# Design review: a nanobody against NapD

The starting design is a 115-residue nanobody (VHH) directed at the chaperone NapD from Paracoccaceae. Every structure and outcome here is a computational prediction, untested by experiment.

Target: MTDELHIASFALRCDPAQTGDLLAALRALPGVTIGTEDAASGKAVVVMEAPDDRTITRTLAEIQLMPGVVNAALVYQHILNTDELTTTEGSPT

Starting binder: QVQLQESGGGLVQPGGSLRLSCAASGSISSDSIMGWYRQPPGKQREWVATINGKGRPVYADSVKGRFAISRDNAKNTVYLQMNDLKPEDTAVYYCNAFDRYDTSWGQGTQVTVSS

Numbering runs sequentially along each chain and follows no antibody scheme.

The binder sits across a helix and a neighbouring strand of NapD. Along the helix, framework residues Y37, R45 and W47 cover the target's R58, A61 and L65, while the binder's Y37 and N96 hydrogen-bond to target Q64. In CDR2, T50 rests on target T57, V58 lies against target R54, and R56 forms a salt bridge with target D53. CDR3 reaches the strand, where F98 packs on the target's L60, A72, A73 and L74, and D102 and T103 hydrogen-bond to target N71.

Each variant edits the incumbent, the best design so far, and is judged against it.

## The CDR2 and CDR3 contacts

The first variant pairs R56Y with N96F and is predicted to be a large regression from the incumbent. The edits remove the salt bridge to target D53 and a hydrogen bond to target Q64, and the model finds no convincing placement for the binder. Either polar loss could be responsible.

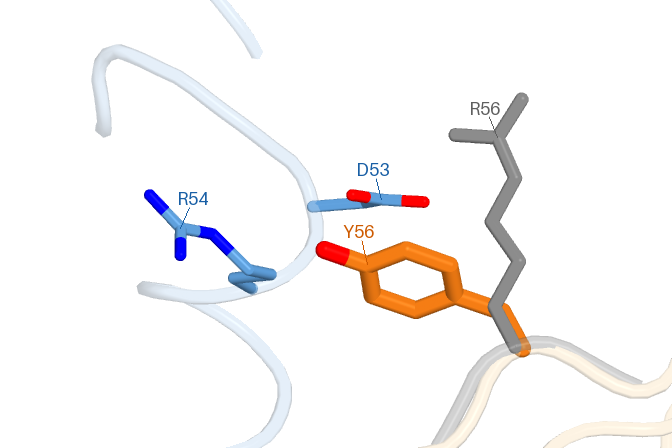
R56Y beside target D53 and R54, with the variant laid onto the earlier pose, the old side chain gray, the new one orange and target residues blue. Dashes in these pictures mark polar contacts in a single prediction; the text goes by what most predictions agree on, which may be fewer bonds.

Swap in R56F alone and the binder is expected to end up weaker. Phenylalanine has neither a charge nor a hydrogen-bond donor to offer target D53. The pose becomes uncertain, which suggests that this carboxylate needs a polar partner.

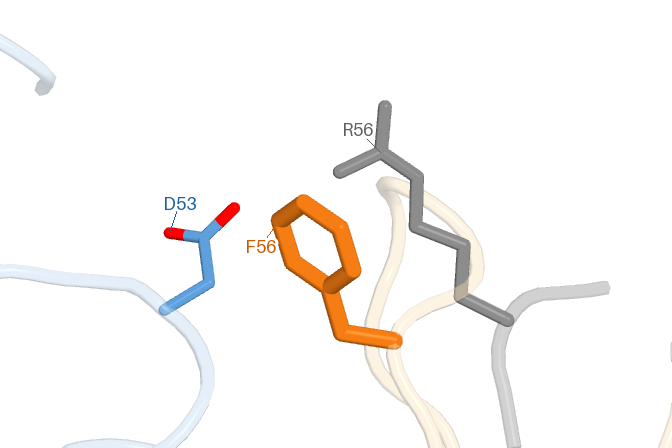
R56F next to target D53.

The R100D variant is predicted to lose affinity. The binder's R100 only grazes target A73 and L74, yet the aspartate version has no reliable pose. The contacts do not explain this, although reversing a charge could affect the loop's shape or its attraction to an acidic target.

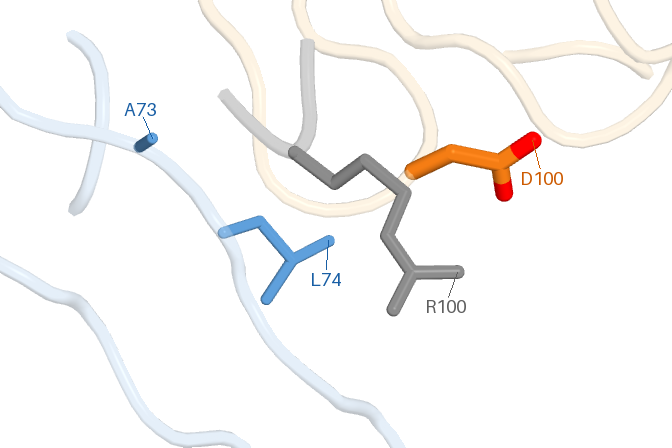
R100D near target A73 and L74.

With R56Y and R100S in place, the modelled binder holds NapD more loosely. It gives up two positive charges, one paired with target D53 and one at the fringe of the strand. The binding position is unresolved, and the cost cannot be divided between the edits.

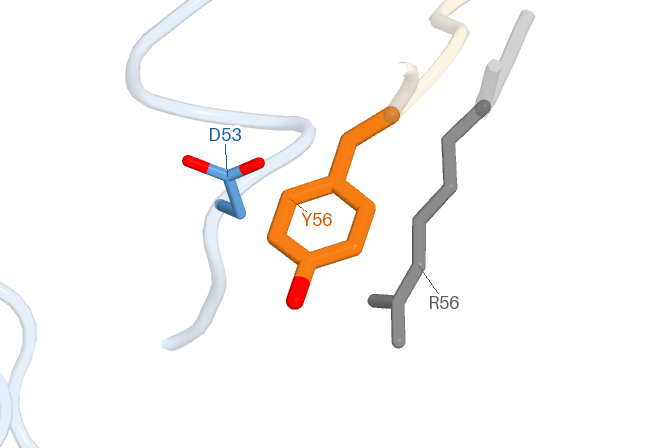
R56Y next to target D53.

Checked in silico, F98Y with T103M looks like a major downgrade. Tyrosine adds a hydroxyl to the ring that lies on target L60 and A72 to L74, while methionine lacks the hydroxyl that threonine can offer target N71. No dependable complex emerges to show which matters more.

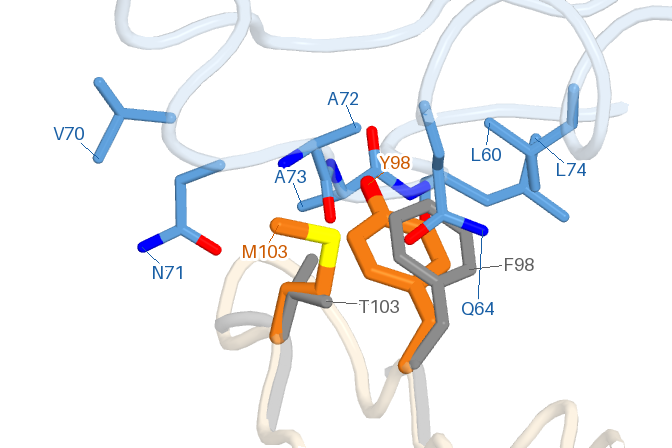
F98Y and T103M laid onto the earlier pose, with target L60, Q64 and V70 to L74.

With R56E, predicted binding suffers. An acid replaces the arginine that pairs with target D53, so attraction presumably turns to repulsion. The model cannot settle on a pose.

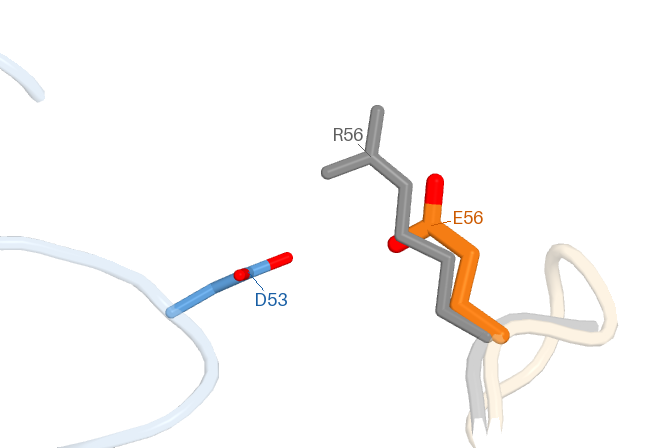
R56E laid onto the earlier pose, beside target D53.

N96Y on its own is a computed regression from the incumbent. The binder's small N96 amide hydrogen-bonds to target Q64, and a much longer aromatic side chain probably cannot reproduce that geometry. With the pose uncertain, crowding remains only a possible explanation.

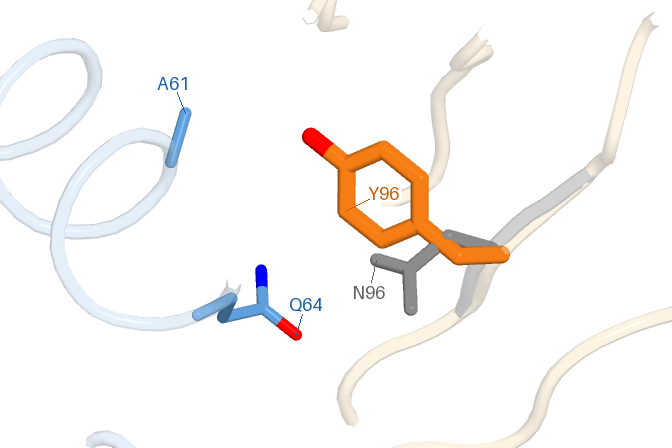
N96Y laid onto the earlier pose, near target A61 and Q64.

Swap in T50Q and D102Q, and the prediction is a far weaker binder. One edit puts a longer polar side chain against target T57, and the other neutralizes the acid that hydrogen-bonds to target N71. The binder has no trustworthy placement, and neither edit can be singled out. The starting design remains the incumbent.

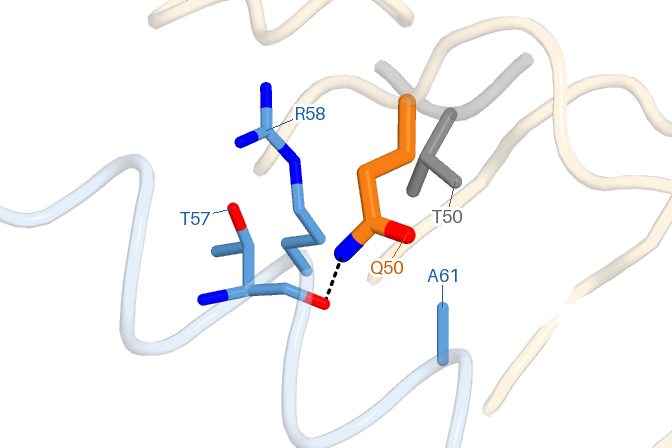
T50Q facing target T57, R58 and A61.

## The arginines on the target helix

The V58D variant is predicted to gain affinity. Valine only packs against target R54, whereas aspartate keeps that contact and forms salt bridges with both R54 and R58 of the target. Matching the charge of this basic patch is the likely benefit. V58D is carried forward in the new incumbent.

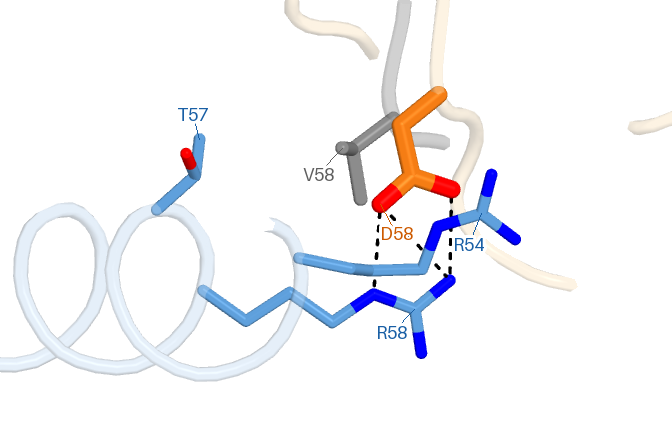
V58D with target R54, T57 and R58.

Once D58E is introduced, the binder is expected to hold the target more loosely. Glutamate keeps the charge but adds a methylene, and the pose with its two salt bridges is no longer reliably found. Reach and flexibility therefore seem to matter as well as charge, and the binder keeps D58.

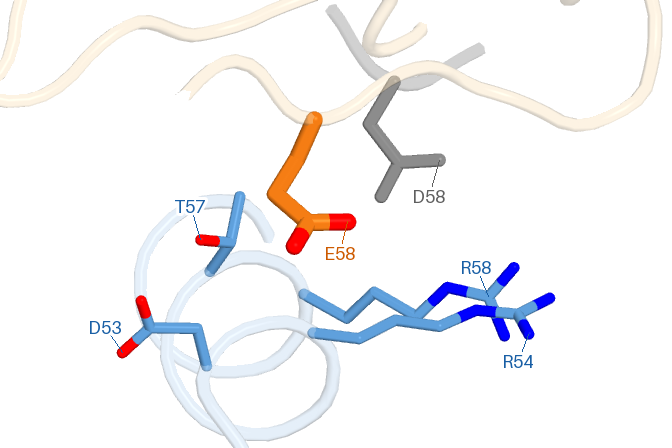
D58E with target D53, R54, T57 and R58.

## Between the strand and the helix

Checked in silico on this incumbent, F98Y alone looks like a wash. The binder's F98, which here also touches target F10, packs on target L60 and A72 to L74. Tyrosine keeps L60 and meets target Q64 in place of the others. The binder's I33 picks up target L74, while its Y37 and N96 lose their hydrogen bonds to Q64. These gains and losses may offset each other, and the edit is not kept.

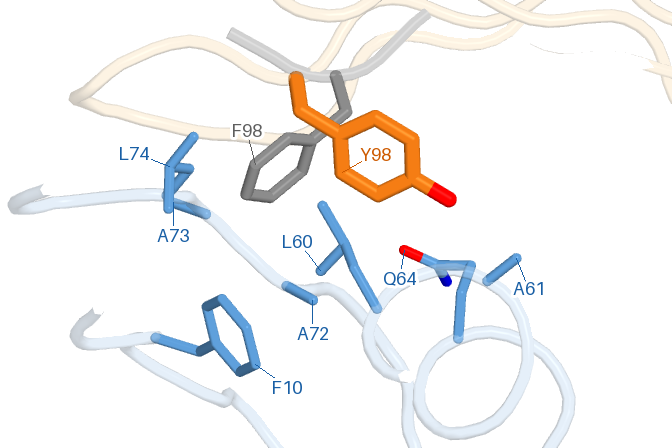
F98Y among target F10, L60, A61, Q64 and A72 to L74.

As for R56Y, now made alone in the V58D design, predicted binding suffers. The salt bridge to target D53 disappears, and tyrosine finds no lasting contact with NapD. Its hydroxyl could in principle bond to the aspartate but seems poorly placed to do so.

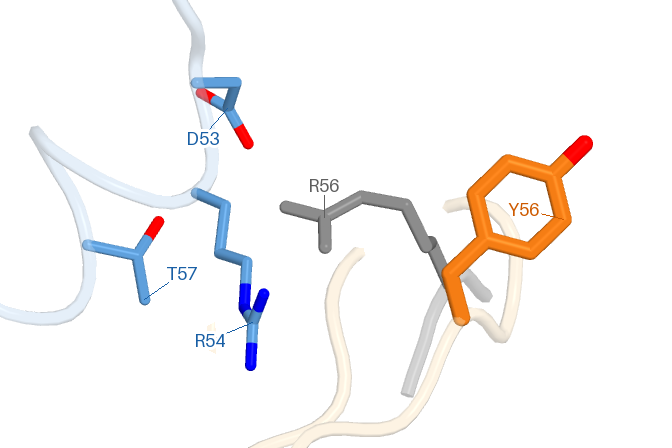
R56Y near target D53, R54 and T57.

Y101W brings no computed change from the incumbent. Tyrosine just brushes target A73, and tryptophan does little more, skimming target N71 and A73. The position appears too peripheral for a larger ring to help, so the binder retains Y101.

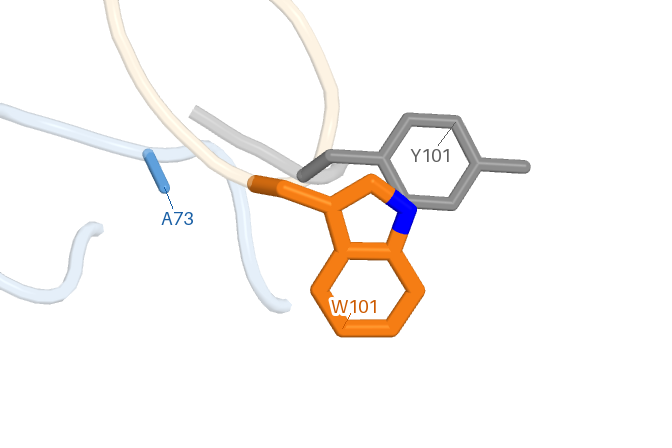
Y101W near target A73.

Swap in R100N and D102E, and the modelled binder ends up weaker. It loses a positive charge near target A73 and L74, and the acid that hydrogen-bonds to target N71 grows longer. The pose is too uncertain to trace the loss to either edit.

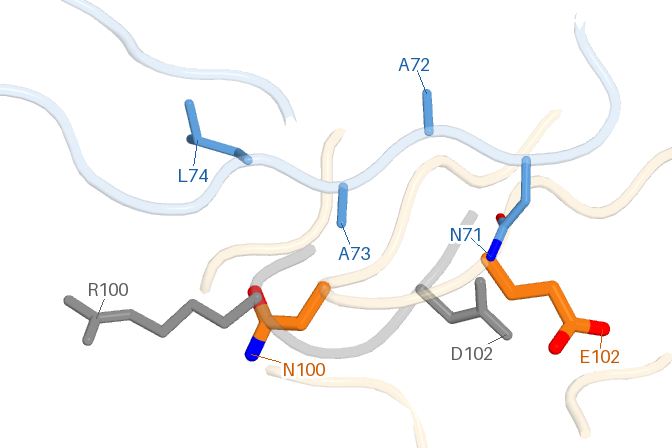
R100N and D102E along target N71 to L74.

The variant combining T50L and R56H is predicted to gain affinity. The binder's T50 has only a marginal contact with target T57 in the incumbent, while leucine packs on both T57 and A61. Histidine replaces the salt bridge to target D53 with a hydrogen bond and packing, and the binder's D58 loses its salt bridge to target R54. Fuller nonpolar contact alongside a retained partner for D53 plausibly explains the result, though neither edit is isolated. Both pass into the new incumbent.

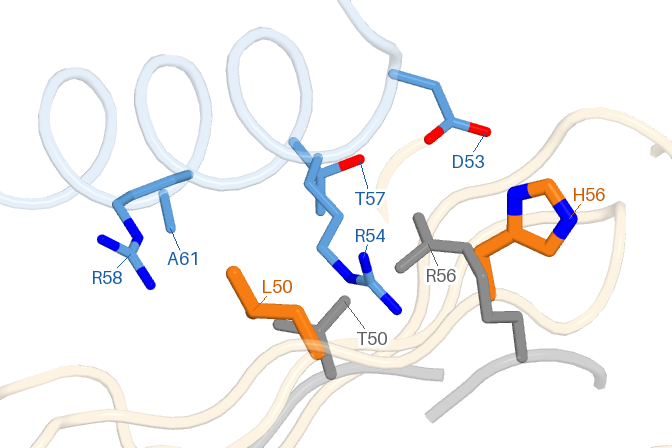
T50L and R56H with target D53, R54, T57, R58 and A61.

With F98I in place, the binder is predicted to hold the target more tightly. Isoleucine keeps target L60, A73 and L74, gives up F10 and A72, and adds Q64. The binder's W105 also comes to rest on target Q64, while its D58 stops packing on target R54 and its T103 loses a hydrogen bond to Q64. A compact, branched side chain may let helix and strand seat better against the binder than a flat ring does. The edit is carried forward.

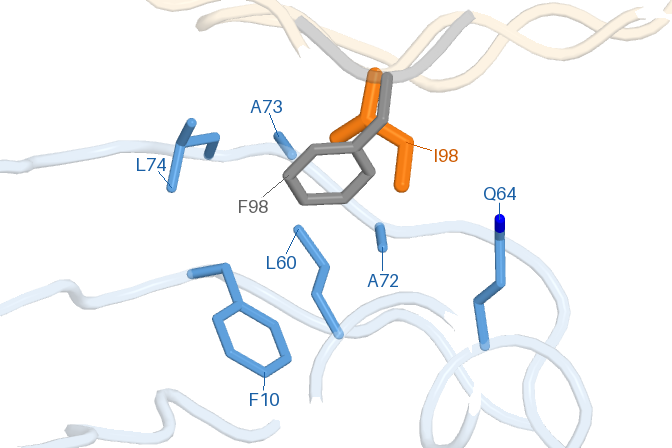
F98I among target F10, L60, Q64 and A72 to L74.

## The resulting complex

The best design carries T50L, R56H, V58D and F98I. Its predicted binding is far better than that of the start, although the modelled interface is only moderately confident.

Final binder: QVQLQESGGGLVQPGGSLRLSCAASGSISSDSIMGWYRQPPGKQREWVALINGKGHPDYADSVKGRFAISRDNAKNTVYLQMNDLKPEDTAVYYCNAIDRYDTSWGQGTQVTVSS

The framework still covers the helix. CDR3 pairs with the strand through backbone hydrogen bonds, from the binder's D99 to target L74 and from its T103 to target A72. In CDR2, N52 joins H56 in bonding to target D53, and D58 keeps its salt bridge to target R58. The binder's K64 also lies near that arginine, a possible repulsion that no variant tests.

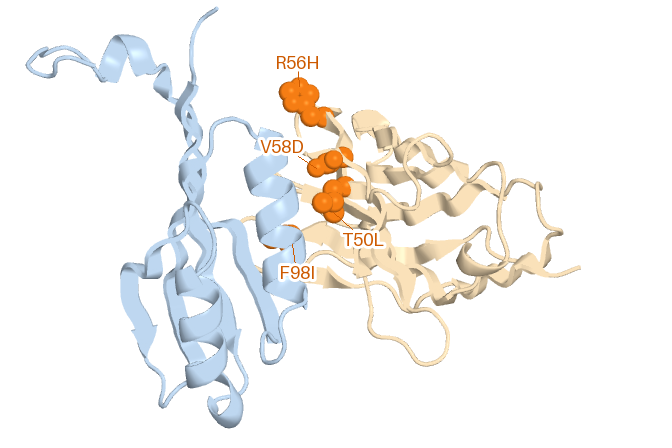
The whole final complex, with the target pale blue, the binder pale orange and side chains that differ from the start as orange spheres.

## What NapD wants from a binder

The predictions favor a nonpolar core over the target's T57, L60, A61, L65 and L74. The binder's I33, Y37 and W47 contribute, together with aliphatic side chains at 50 and 98. Isoleucine at 98 has support from a single edit, whereas leucine at 50 is supported only alongside H56.

Around that core, they favor well-placed polar partners. Target D53 suits a donor at binder position 56, either arginine or, in company with L50, histidine. The target's R54 and R58 patch suits a short acid at binder position 58. Target Q64 suits the binder's small N96 amide, and target N71 pairs with its D102 and T103, though those two are only ever edited in combination with other positions.

The predictions argue against phenylalanine, tyrosine or glutamate at binder position 56, valine or the longer glutamate in place of D58, a bulky aromatic at 96, and aspartate at 100. A larger ring at 101 brings no predicted benefit.